# Reshaping a nanobody against a GntR C-terminal domain

The target was a GntR C-terminal domain-containing protein from an unclassified Pseudomonas, and the sequence used may represent just one domain of it. The binder was a nanobody (VHH) of 113 residues. Numbering runs sequentially along each chain and follows no antibody scheme.

Target: MAAPDLEQTRQILHARRLTEITLVRLACQQPRRQLQPLRELIAQEREAIARDQRGPAIRLSGEFHLQLAEIAGNGPLAQFLGSLVPLTSLAIAQFEGQARNYCSWQEHSKIIDALQEADAEKAETLMNQHLAHLEQRLLGGL

Starting nanobody: QVQLQESGGGLVQPGGSLRLSCAASGTIVSENFMGWYRQAPGKERELVASIDSNGKIDYAESVEGRFTISRDNVKNTLYLQMNSLKPEDTAMYYCRDIDSDSWGQGTQVTVSS

Predicted structure:
């Protein structure tokens, strides 16, 4: 799988934003939403960051979004997101040349808290902000 | 600017104890993900202990039960109490603010018989 260029990355992030704000709203509507797997992913990401395991940290950050999509309960949307998240993970690995720690697990934790409360508007706002922060990191506000 | 300065290293006999300190400025130790790392000659730097803003602590398996990470919010200082020291604990020890990826310059710990 080839990493996307900067324009492709912009388009992929836009598609992710539109898709994932919908998915977090759907996840809030699931009465049996299982949030513990998301918290376990965050704990693993936190550990990978502390151990400077950049590859695993990027992968685990992406897996959070895919697991959230599964919780939302719409298979076609989850499959679509599954085609996008790995491309942004490759872009992160390629375009972020610094070994900077991105504490995305803290932003993910706030999204889980909103899901716990079934607060769809808060979850959408937090997801949108999270993806906007990712866009700024990768594209520098181009 | 985050600045971290370690102290408390030295030469100690096996079974001895040392307490490392990391004085911080430009960051708040109690609000950040903080850690102690070590690097022996010819080896990769490894995590020894970490403490996050919620107080959750993790230790490397090799030091669990012997080392204790702690912090003093008034002095804005991170500590590592090292007990039952072994020759394999010999390394340069570094304090890190993991959130900002800021490192101290390190303090040498040498355990020799």
């Amino acid at each position: 799988m080839a990493a996307p260029d900067l324009e492709q990355t912009r388009q992929i992030l836009h598609a992710r934003r539109l898709t994932e704000i919908t998915l977090v709203r759907l996840a809030c509507q699931q009465p049996r939403r299982q949030l513990q797997p998301l918290r376990e992913l965050i704990a693993q990401e936190r550990e990978a960051i502390a151990r400077d395991q950049r590859g695993p940290a990027i992968r685990l950050s992406g897996e959070f979004h895919l697991q959230l999509a599964e919780i939302a309960g719409n298979g076609p949307l989850a499959q679509f997101l599954g085609s996008l998240v790995p491309l942004t993970s490759l872009a992160i690995a390629q375009f972020e040349g610094q070994a900077r720690n991105y504490c995305s697990w803290q932003e993910h934790s706030k999204i889980i808290d909103a899901l716990q409360e079934a607060d769809a508007e808060k979850a959408e706002t937090l997801m949108n902000q999270h993806l906007a922060h990712l866009e700024q990191r990768l594209l520098g506000g181009l | 600017q985050v600045q971290l300065q370690e102290s408390g290293g030295g030469l100690v006999q096996p079974g001895g104890s040392l307490r490392l300190s990391c004085a911080a400025s430009g960051t708040i130790v109690s609000e950040n993900f903080m850690g102690w790392y070590r690097q022996a000659p010819g080896k990769e730097r490894e995590l020894v202990a970490s403490i996050d803003s919620n107080g959750k602590i993790d230790y490397a398996e090799s030091v669990e039960g012997r080392f204790t990470i702690s912090r003093d919010n008034v002095k804005n200082t991170l500590y590592l109490q090292m007990n039952s020291l072994k020759p394999e604990d010999t390394a340069m020890y570094y304090c890190r603010d993991i959130d900002s990826d800021s490192w101290g310059q390190g303090t040498q710990v040498t355990v020799s018989s």

The site lay mainly on a target helix presenting E40, A43, Q44, R46, E47, I49, A50 and R51, with W105 from another helix and the loop residues D52 and N101 alongside. It mixed both charges with small nonpolar patches. All structures and outcomes here were computed, and none has been tested experimentally.

In the starting model, the binder's F33 lay against the target's R46, A50 and W105, and its I98 rested on A50. The binder's D52 and D58 both formed salt bridges with target R46, while its R96 paired with the target's own D52. From the framework, Y37 hydrogen-bonded to the backbone of target A50, and L47 leaned against target R51.

## Round 1: Positions 33 and 52

Replacing F to Q at position 33 in CDR1, together with D to Q at position 52 in CDR2, was predicted to be beneficial. Q33 gave up the ring's contacts with target A50 and W105, but stayed against R46 and hydrogen-bonded to its backbone. Q52 traded the salt bridge with target R46 for a hydrogen bond to the backbone of A43, lying against both residues.

The nanobody also shifted. Its K56 gained a salt bridge with target E40 and escaped the like charge of R46, while its R96 lost the pairing with target D52. Glutamine's long, neutral side chain may suit a helix whose backbone is within reach, but neither replacement could be credited alone. Both were carried forward.

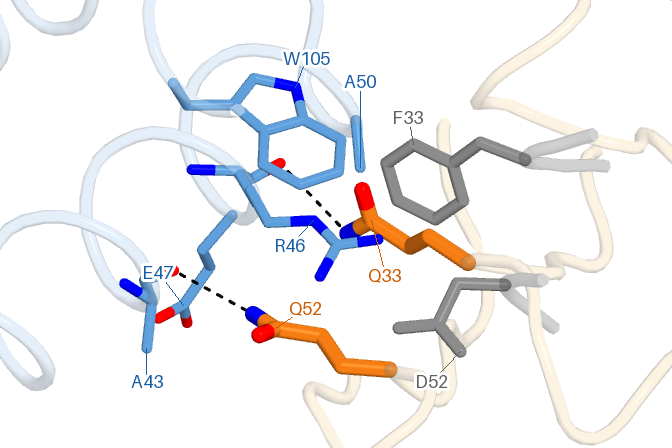
F to Q at position 33 and D to Q at position 52, with old side chains in gray, new ones in orange and target residues A43, R46, E47, A50 and W105 in blue. Here and below, any dashes link polar atoms that lie close in one sampled model; the description keeps to bonds found in a majority of the models.

## Round 2: Position 99

D to Y at position 99, in CDR3, was predicted to be strongly deleterious. In the best design so far, D99 formed a salt bridge with target R46 and lay against W105. With tyrosine there, the nanobody could not be placed reliably. Lost charge, added bulk or both could have been responsible, and D99 stayed.

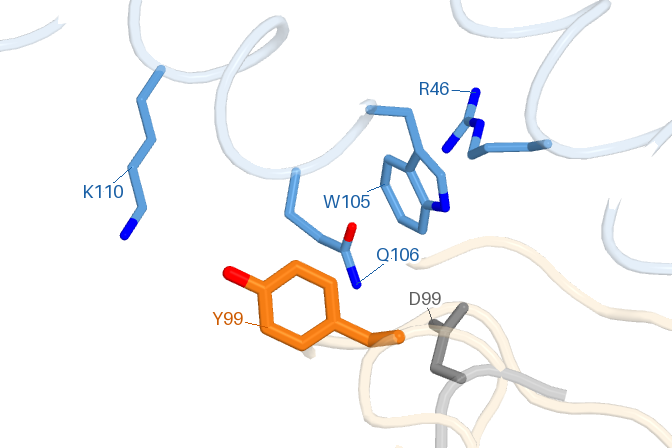
D to Y at position 99, with target residues R46, W105, Q106 and K110.

## Round 3: Position 58

For D to N at position 58, in CDR2, the prediction was also strongly deleterious. D58 sat against target E47, an uncomfortable pairing of acids, but also formed a salt bridge with R51. The variant had no dependable binding geometry. Since asparagine keeps the size and removes the charge, the attraction to R51 probably outweighed the repulsion from E47. The aspartate was retained.

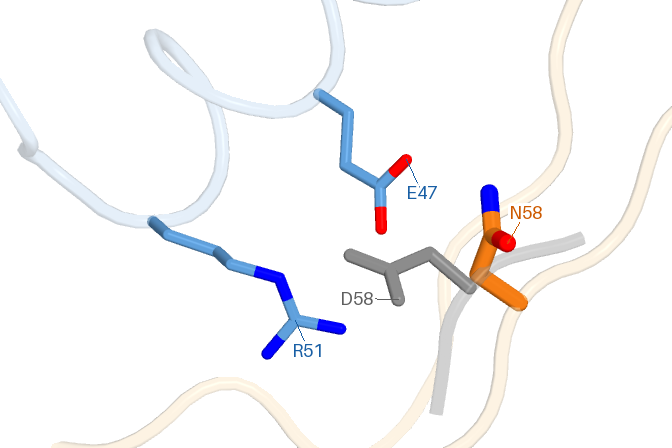
D to N at position 58, beside target residues E47 and R51.

## Round 4: Positions 59 and 98

Y to K at position 59 in CDR2 and I to V at position 98 in CDR3 were together predicted to be beneficial. Their own contacts hardly changed: K59 kept the backbone hydrogen bond to target R51, and V98 rested on target A50 as isoleucine had. Elsewhere, the binder's R96 regained its salt bridge with target D52, and its L47 lost touch with A50.

A smaller residue at 98 may have let CDR3 settle differently, but the contacts did not reveal which replacement mattered. This became the best design so far.

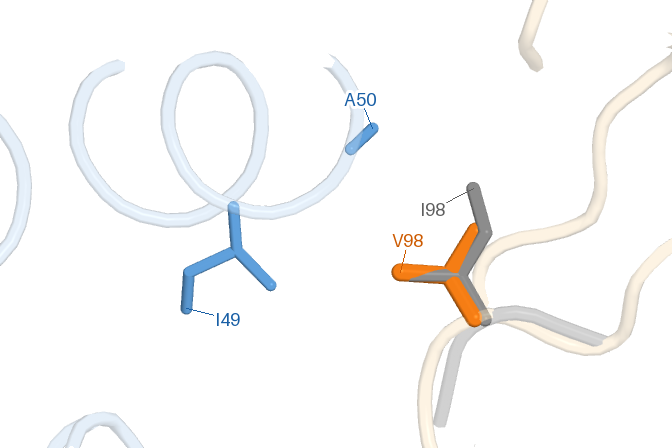
I to V at position 98, with target residues I49 and A50.

## Round 5: Positions 52 and 98

Combining Q to E at position 52 with V to I at position 98 was predicted to be highly deleterious, and no trustworthy complex emerged. Glutamate cannot donate the hydrogen bond that Q52 made to the backbone of target A43, and it would bring negative charge near E47. Isoleucine had been accommodated against target A50 earlier, which made the glutamate the likelier cause, though it was not tested alone. Neither was kept.

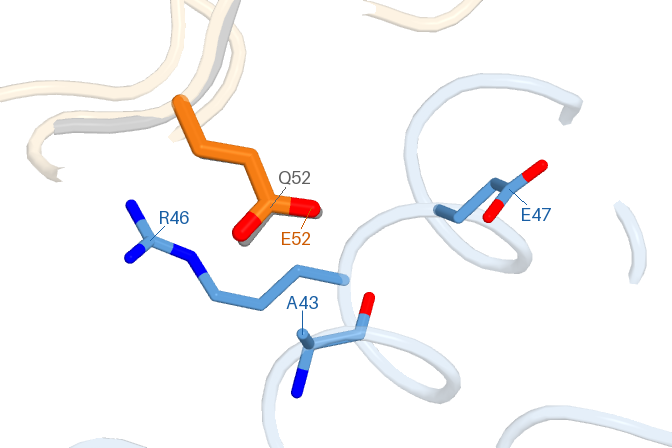
Q to E at position 52, overlaid on the earlier design's pose, with target residues A43, R46 and E47.

## Round 6: Positions 33 and 98

A large deleterious effect was predicted for Q to E at position 33 with V to L at position 98. The new contacts looked attractive: E33 formed a salt bridge with target R46 and a hydrogen bond to W105, while L98 reached I49 as well as A50. The nanobody had moved, however, and its S50 and D58 now also engaged R46.

Gone were the hydrogen bonds from positions 33 and 52 to the target's backbone, along with the contact between binder L47 and target R51. The new interactions apparently did not make up for those losses, and the pair was dropped.

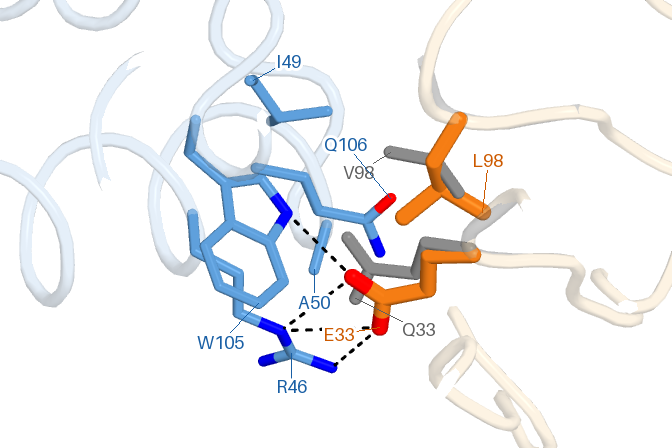
Q to E at position 33 and V to L at position 98, with the old binder overlaid on the new pose and target residues R46, I49, A50, W105 and Q106.

## Round 7: Positions 33 and 99

Q to L at position 33, paired with D to Y at position 99, was predicted to be severely deleterious. The model found no convincing placement. Leucine could not donate Q33's hydrogen bond to the backbone of target R46, and tyrosine removed the salt bridge to that same arginine. Because the tyrosine alone had been damaging in round 2, this said little about leucine. Both were discarded.

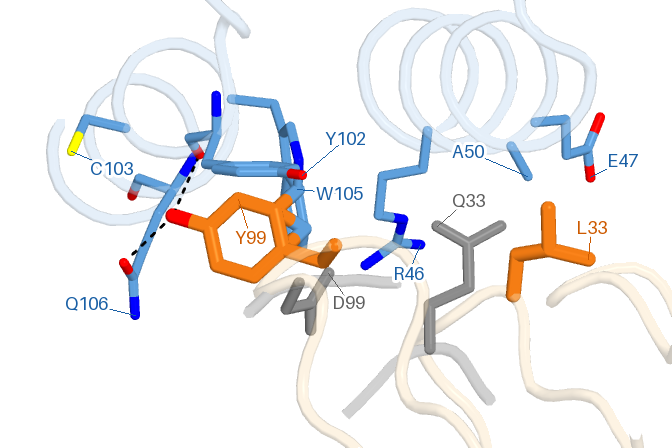
D to Y at position 99 and Q to L at position 33, with target residues including R46, A50 and W105.

## Round 8: Positions 59 and 98

With K to W at position 59 and V to F at position 98, the predicted effect was strongly deleterious, leaving the binding mode unresolved. Phenylalanine may have been too large for valine's place against target A50. K59 had bonded to target R51 through its backbone, which tryptophan could in principle also do, so the contacts offered no clear case against it. The best design so far was unchanged.

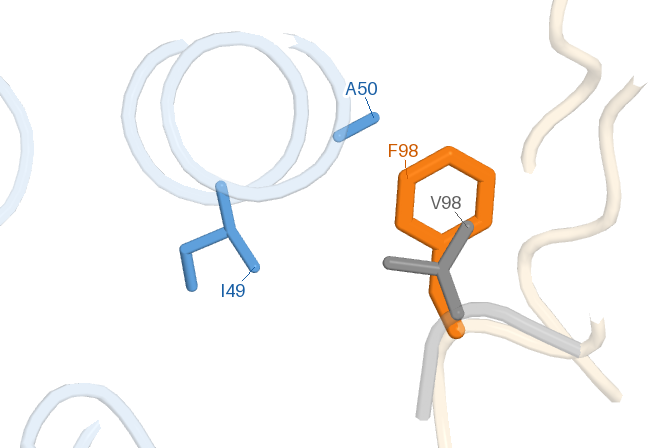
V to F at position 98, overlaid on the earlier design's pose, with target residues I49 and A50.

## Round 9: Position 58

D to I at position 58 was predicted to be deleterious. Isoleucine still lay against target E47 and removed the charge repulsion, but it forfeited the salt bridge with R51. Nearby, the binder's Q52 no longer nestled against A43 and R46, and its K56 lost the salt bridge with E40. This suggested that D58 helped seat the rest of CDR2, and it remained in place.

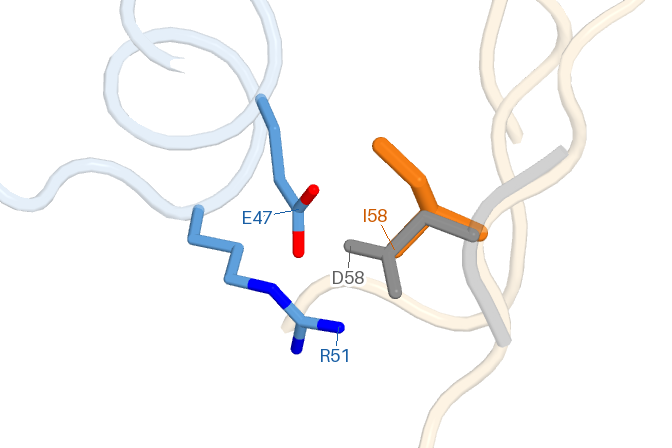
D to I at position 58, beside target residues E47 and R51.

## Round 10: Position 56

K to R at position 56, in CDR2, was predicted to be beneficial. Lysine already formed salt bridges with target E40 and E47. Arginine preserved them and also lay closely against A43 and E47. Its broad, flat guanidinium group probably covered more of the helix while still satisfying the acids on either side. R56 joined the best design so far.

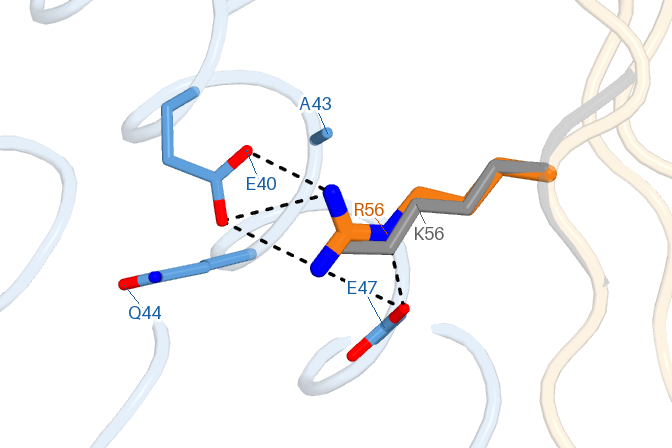
K to R at position 56, with target residues E40, A43, Q44 and E47.

## Round 11: Positions 52 and 101

The pairing of Q to P at position 52 and D to G at position 101, in CDR3, was predicted to be very deleterious. No reliable pose remained. Proline could not reproduce Q52's hydrogen bond to the backbone of target A43 and might have distorted CDR2. The binder's D101 had only grazed target N101, although glycine could have loosened CDR3. The effects were not separable, and neither replacement was adopted.

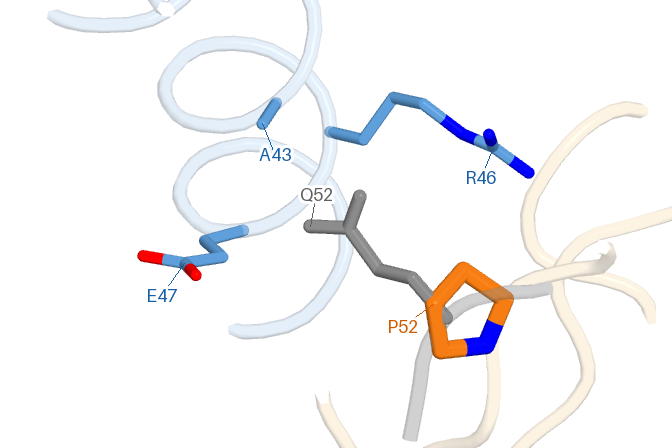
Q to P at position 52, with target residues A43, R46 and E47.

## Round 12: Position 99

D to N at position 99 was predicted to be strongly deleterious, with the nanobody's position left uncertain. Asparagine is about the same size as aspartate and could presumably lie against target W105, but it cannot form a salt bridge with R46. Taken with the tyrosine result, this pointed to the negative charge as the important feature. D99 was preserved.

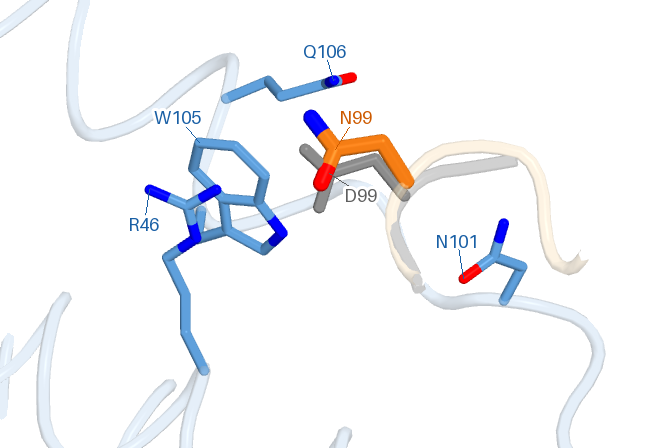
D to N at position 99, overlaid on the earlier design's pose, with target residues R46, N101, W105 and Q106.

## Round 13: Positions 33 and 59

Q to N at position 33 and K to W at position 59 together gave a sharply deleterious prediction and no credible docking arrangement. The shorter asparagine may have failed to reach the backbone of target R46. Tryptophan, replacing the lysine whose backbone bonded to target R51, had also been present in round 8, so either residue could have been at fault. Neither went forward.

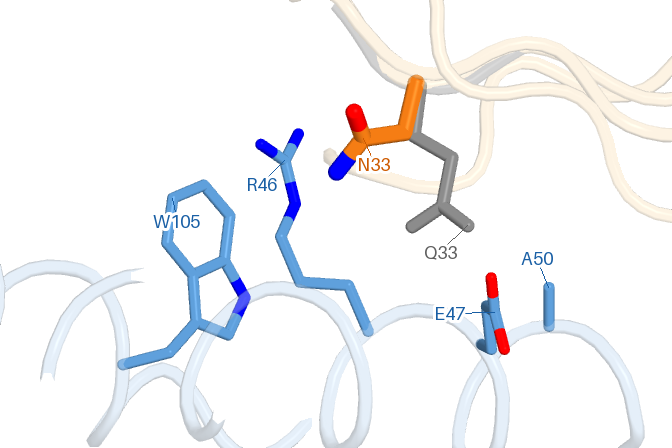
Q to N at position 33, overlaid on the earlier design's pose, with target residues R46, E47, A50 and W105.

## Round 14: Position 58

D to N at position 58, now in a design carrying R56, K59 and V98, was predicted to be deleterious, though less so than in round 3. N58 stayed against target E47 and made a hydrogen bond to R51 in place of the salt bridge. The binder's S53 gained a hydrogen bond to target R46, and its V98 reached I49.

The intervening replacements may have made the interface more tolerant, but a neutral partner for R51 still seemed inferior to a charged one. D58 stayed.

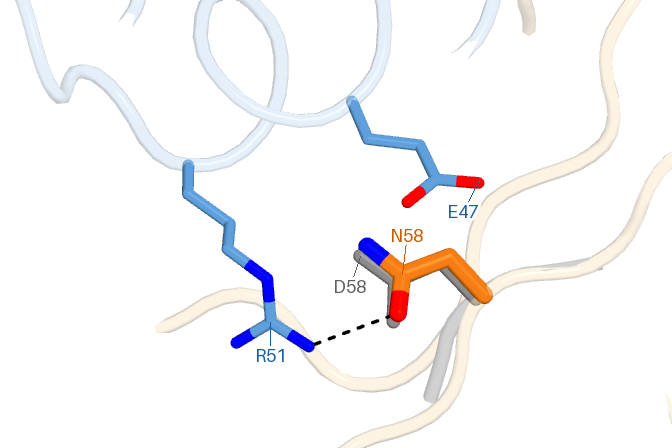
D to N at position 58, with target residues E47 and R51.

## Round 15: Position 33

On its own, Q to E at position 33 was predicted to be strongly deleterious, and the complex could not be modelled with confidence. Glutamate has nearly glutamine's shape but lacks the amide donor for the backbone of target R46. As in round 6, offering that arginine another acid appeared to be a poor exchange. Q33 was kept.

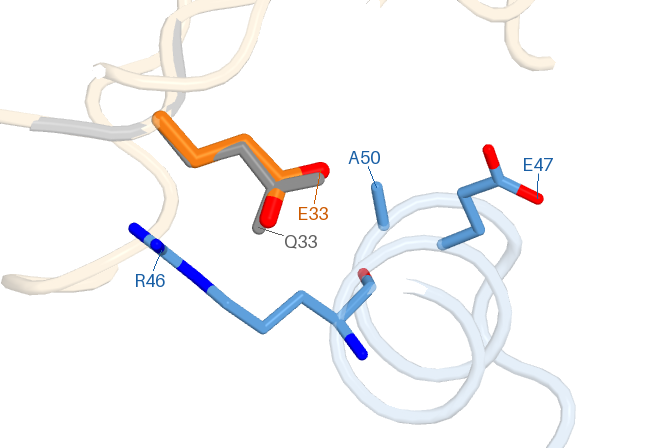
Q to E at position 33, overlaid on the earlier design's pose, with target residues R46, E47 and A50.

## Round 16: Positions 50 and 96

S to R at position 50 in CDR2, with R to M at position 96 in CDR3, was predicted to be highly deleterious. The variant had no well-defined pose. The binder's S50 had just brushed target A50, and an arginine there might have been crowded or repelled by the target's R46 and R51. Methionine, meanwhile, removed the salt bridge with target D52. Either could have contributed, and both were rejected.

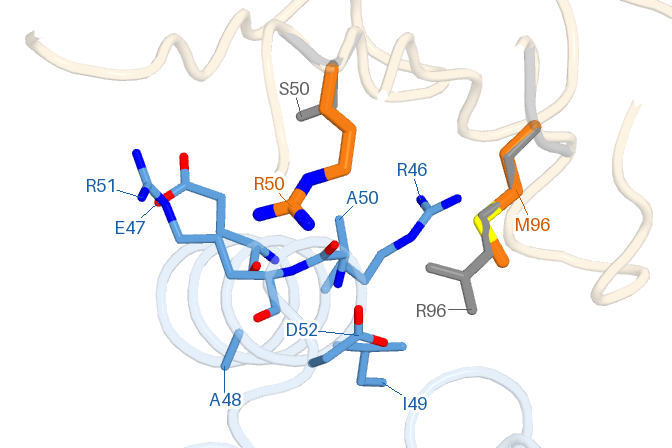
R to M at position 96 and S to R at position 50, overlaid on the earlier design's pose, with target residues R46 through D52.

## The best design overall

The design from round 10 finished on top, differing from the start by Q33, Q52, R56, K59 and V98. It was predicted to be a large improvement, with a confidently modelled interface.

Final nanobody: QVQLQESGGGLVQPGGSLRLSCAASGTIVSENQMGWYRQAPGKERELVASIQSNGRIDKAESVEGRFTISRDNVKNTLYLQMNSLKPEDTAMYYCRDVDSDSWGQGTQVTVSS

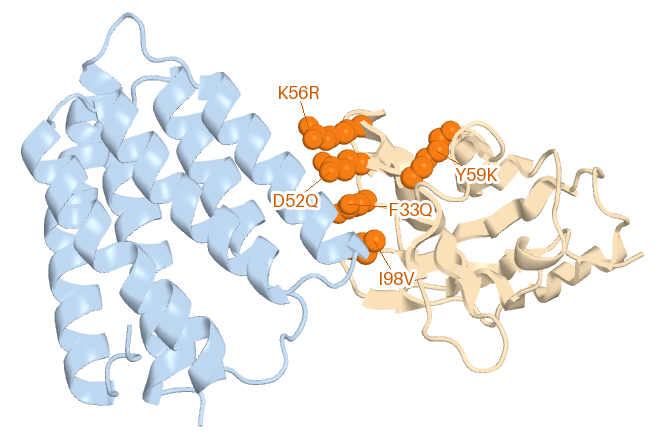
The final complex, with the target in pale blue, the binder in pale orange and side chains that differ from the start as orange spheres.

## What this target wants from a binder

The predictions favored matching the charges along the target helix. On the binder, that meant arginine at 56 for target E40 and E47, aspartate at 58 for R51, and aspartate at 99 for R46. Single replacements supported each choice. Binder R96 paired with target D52, although its contribution was never isolated.

Between those charges, the models favored glutamines at binder positions 33 and 52, hydrogen-bonding to the backbone of target R46 and A43. A compact valine at 98 sat against target A50, while binder Y37, L47 and the backbone of K59 held the end of the helix at A50 and R51.

The clearest things to avoid, according to the predictions, were neutralizing binder position 58 or 99, even with asparagine, and putting glutamate at 33. Larger residues at 50 or 98, tryptophan at 59, and glutamate or proline at 52 also appeared in disfavored designs, but only alongside other replacements, so those warnings were less certain.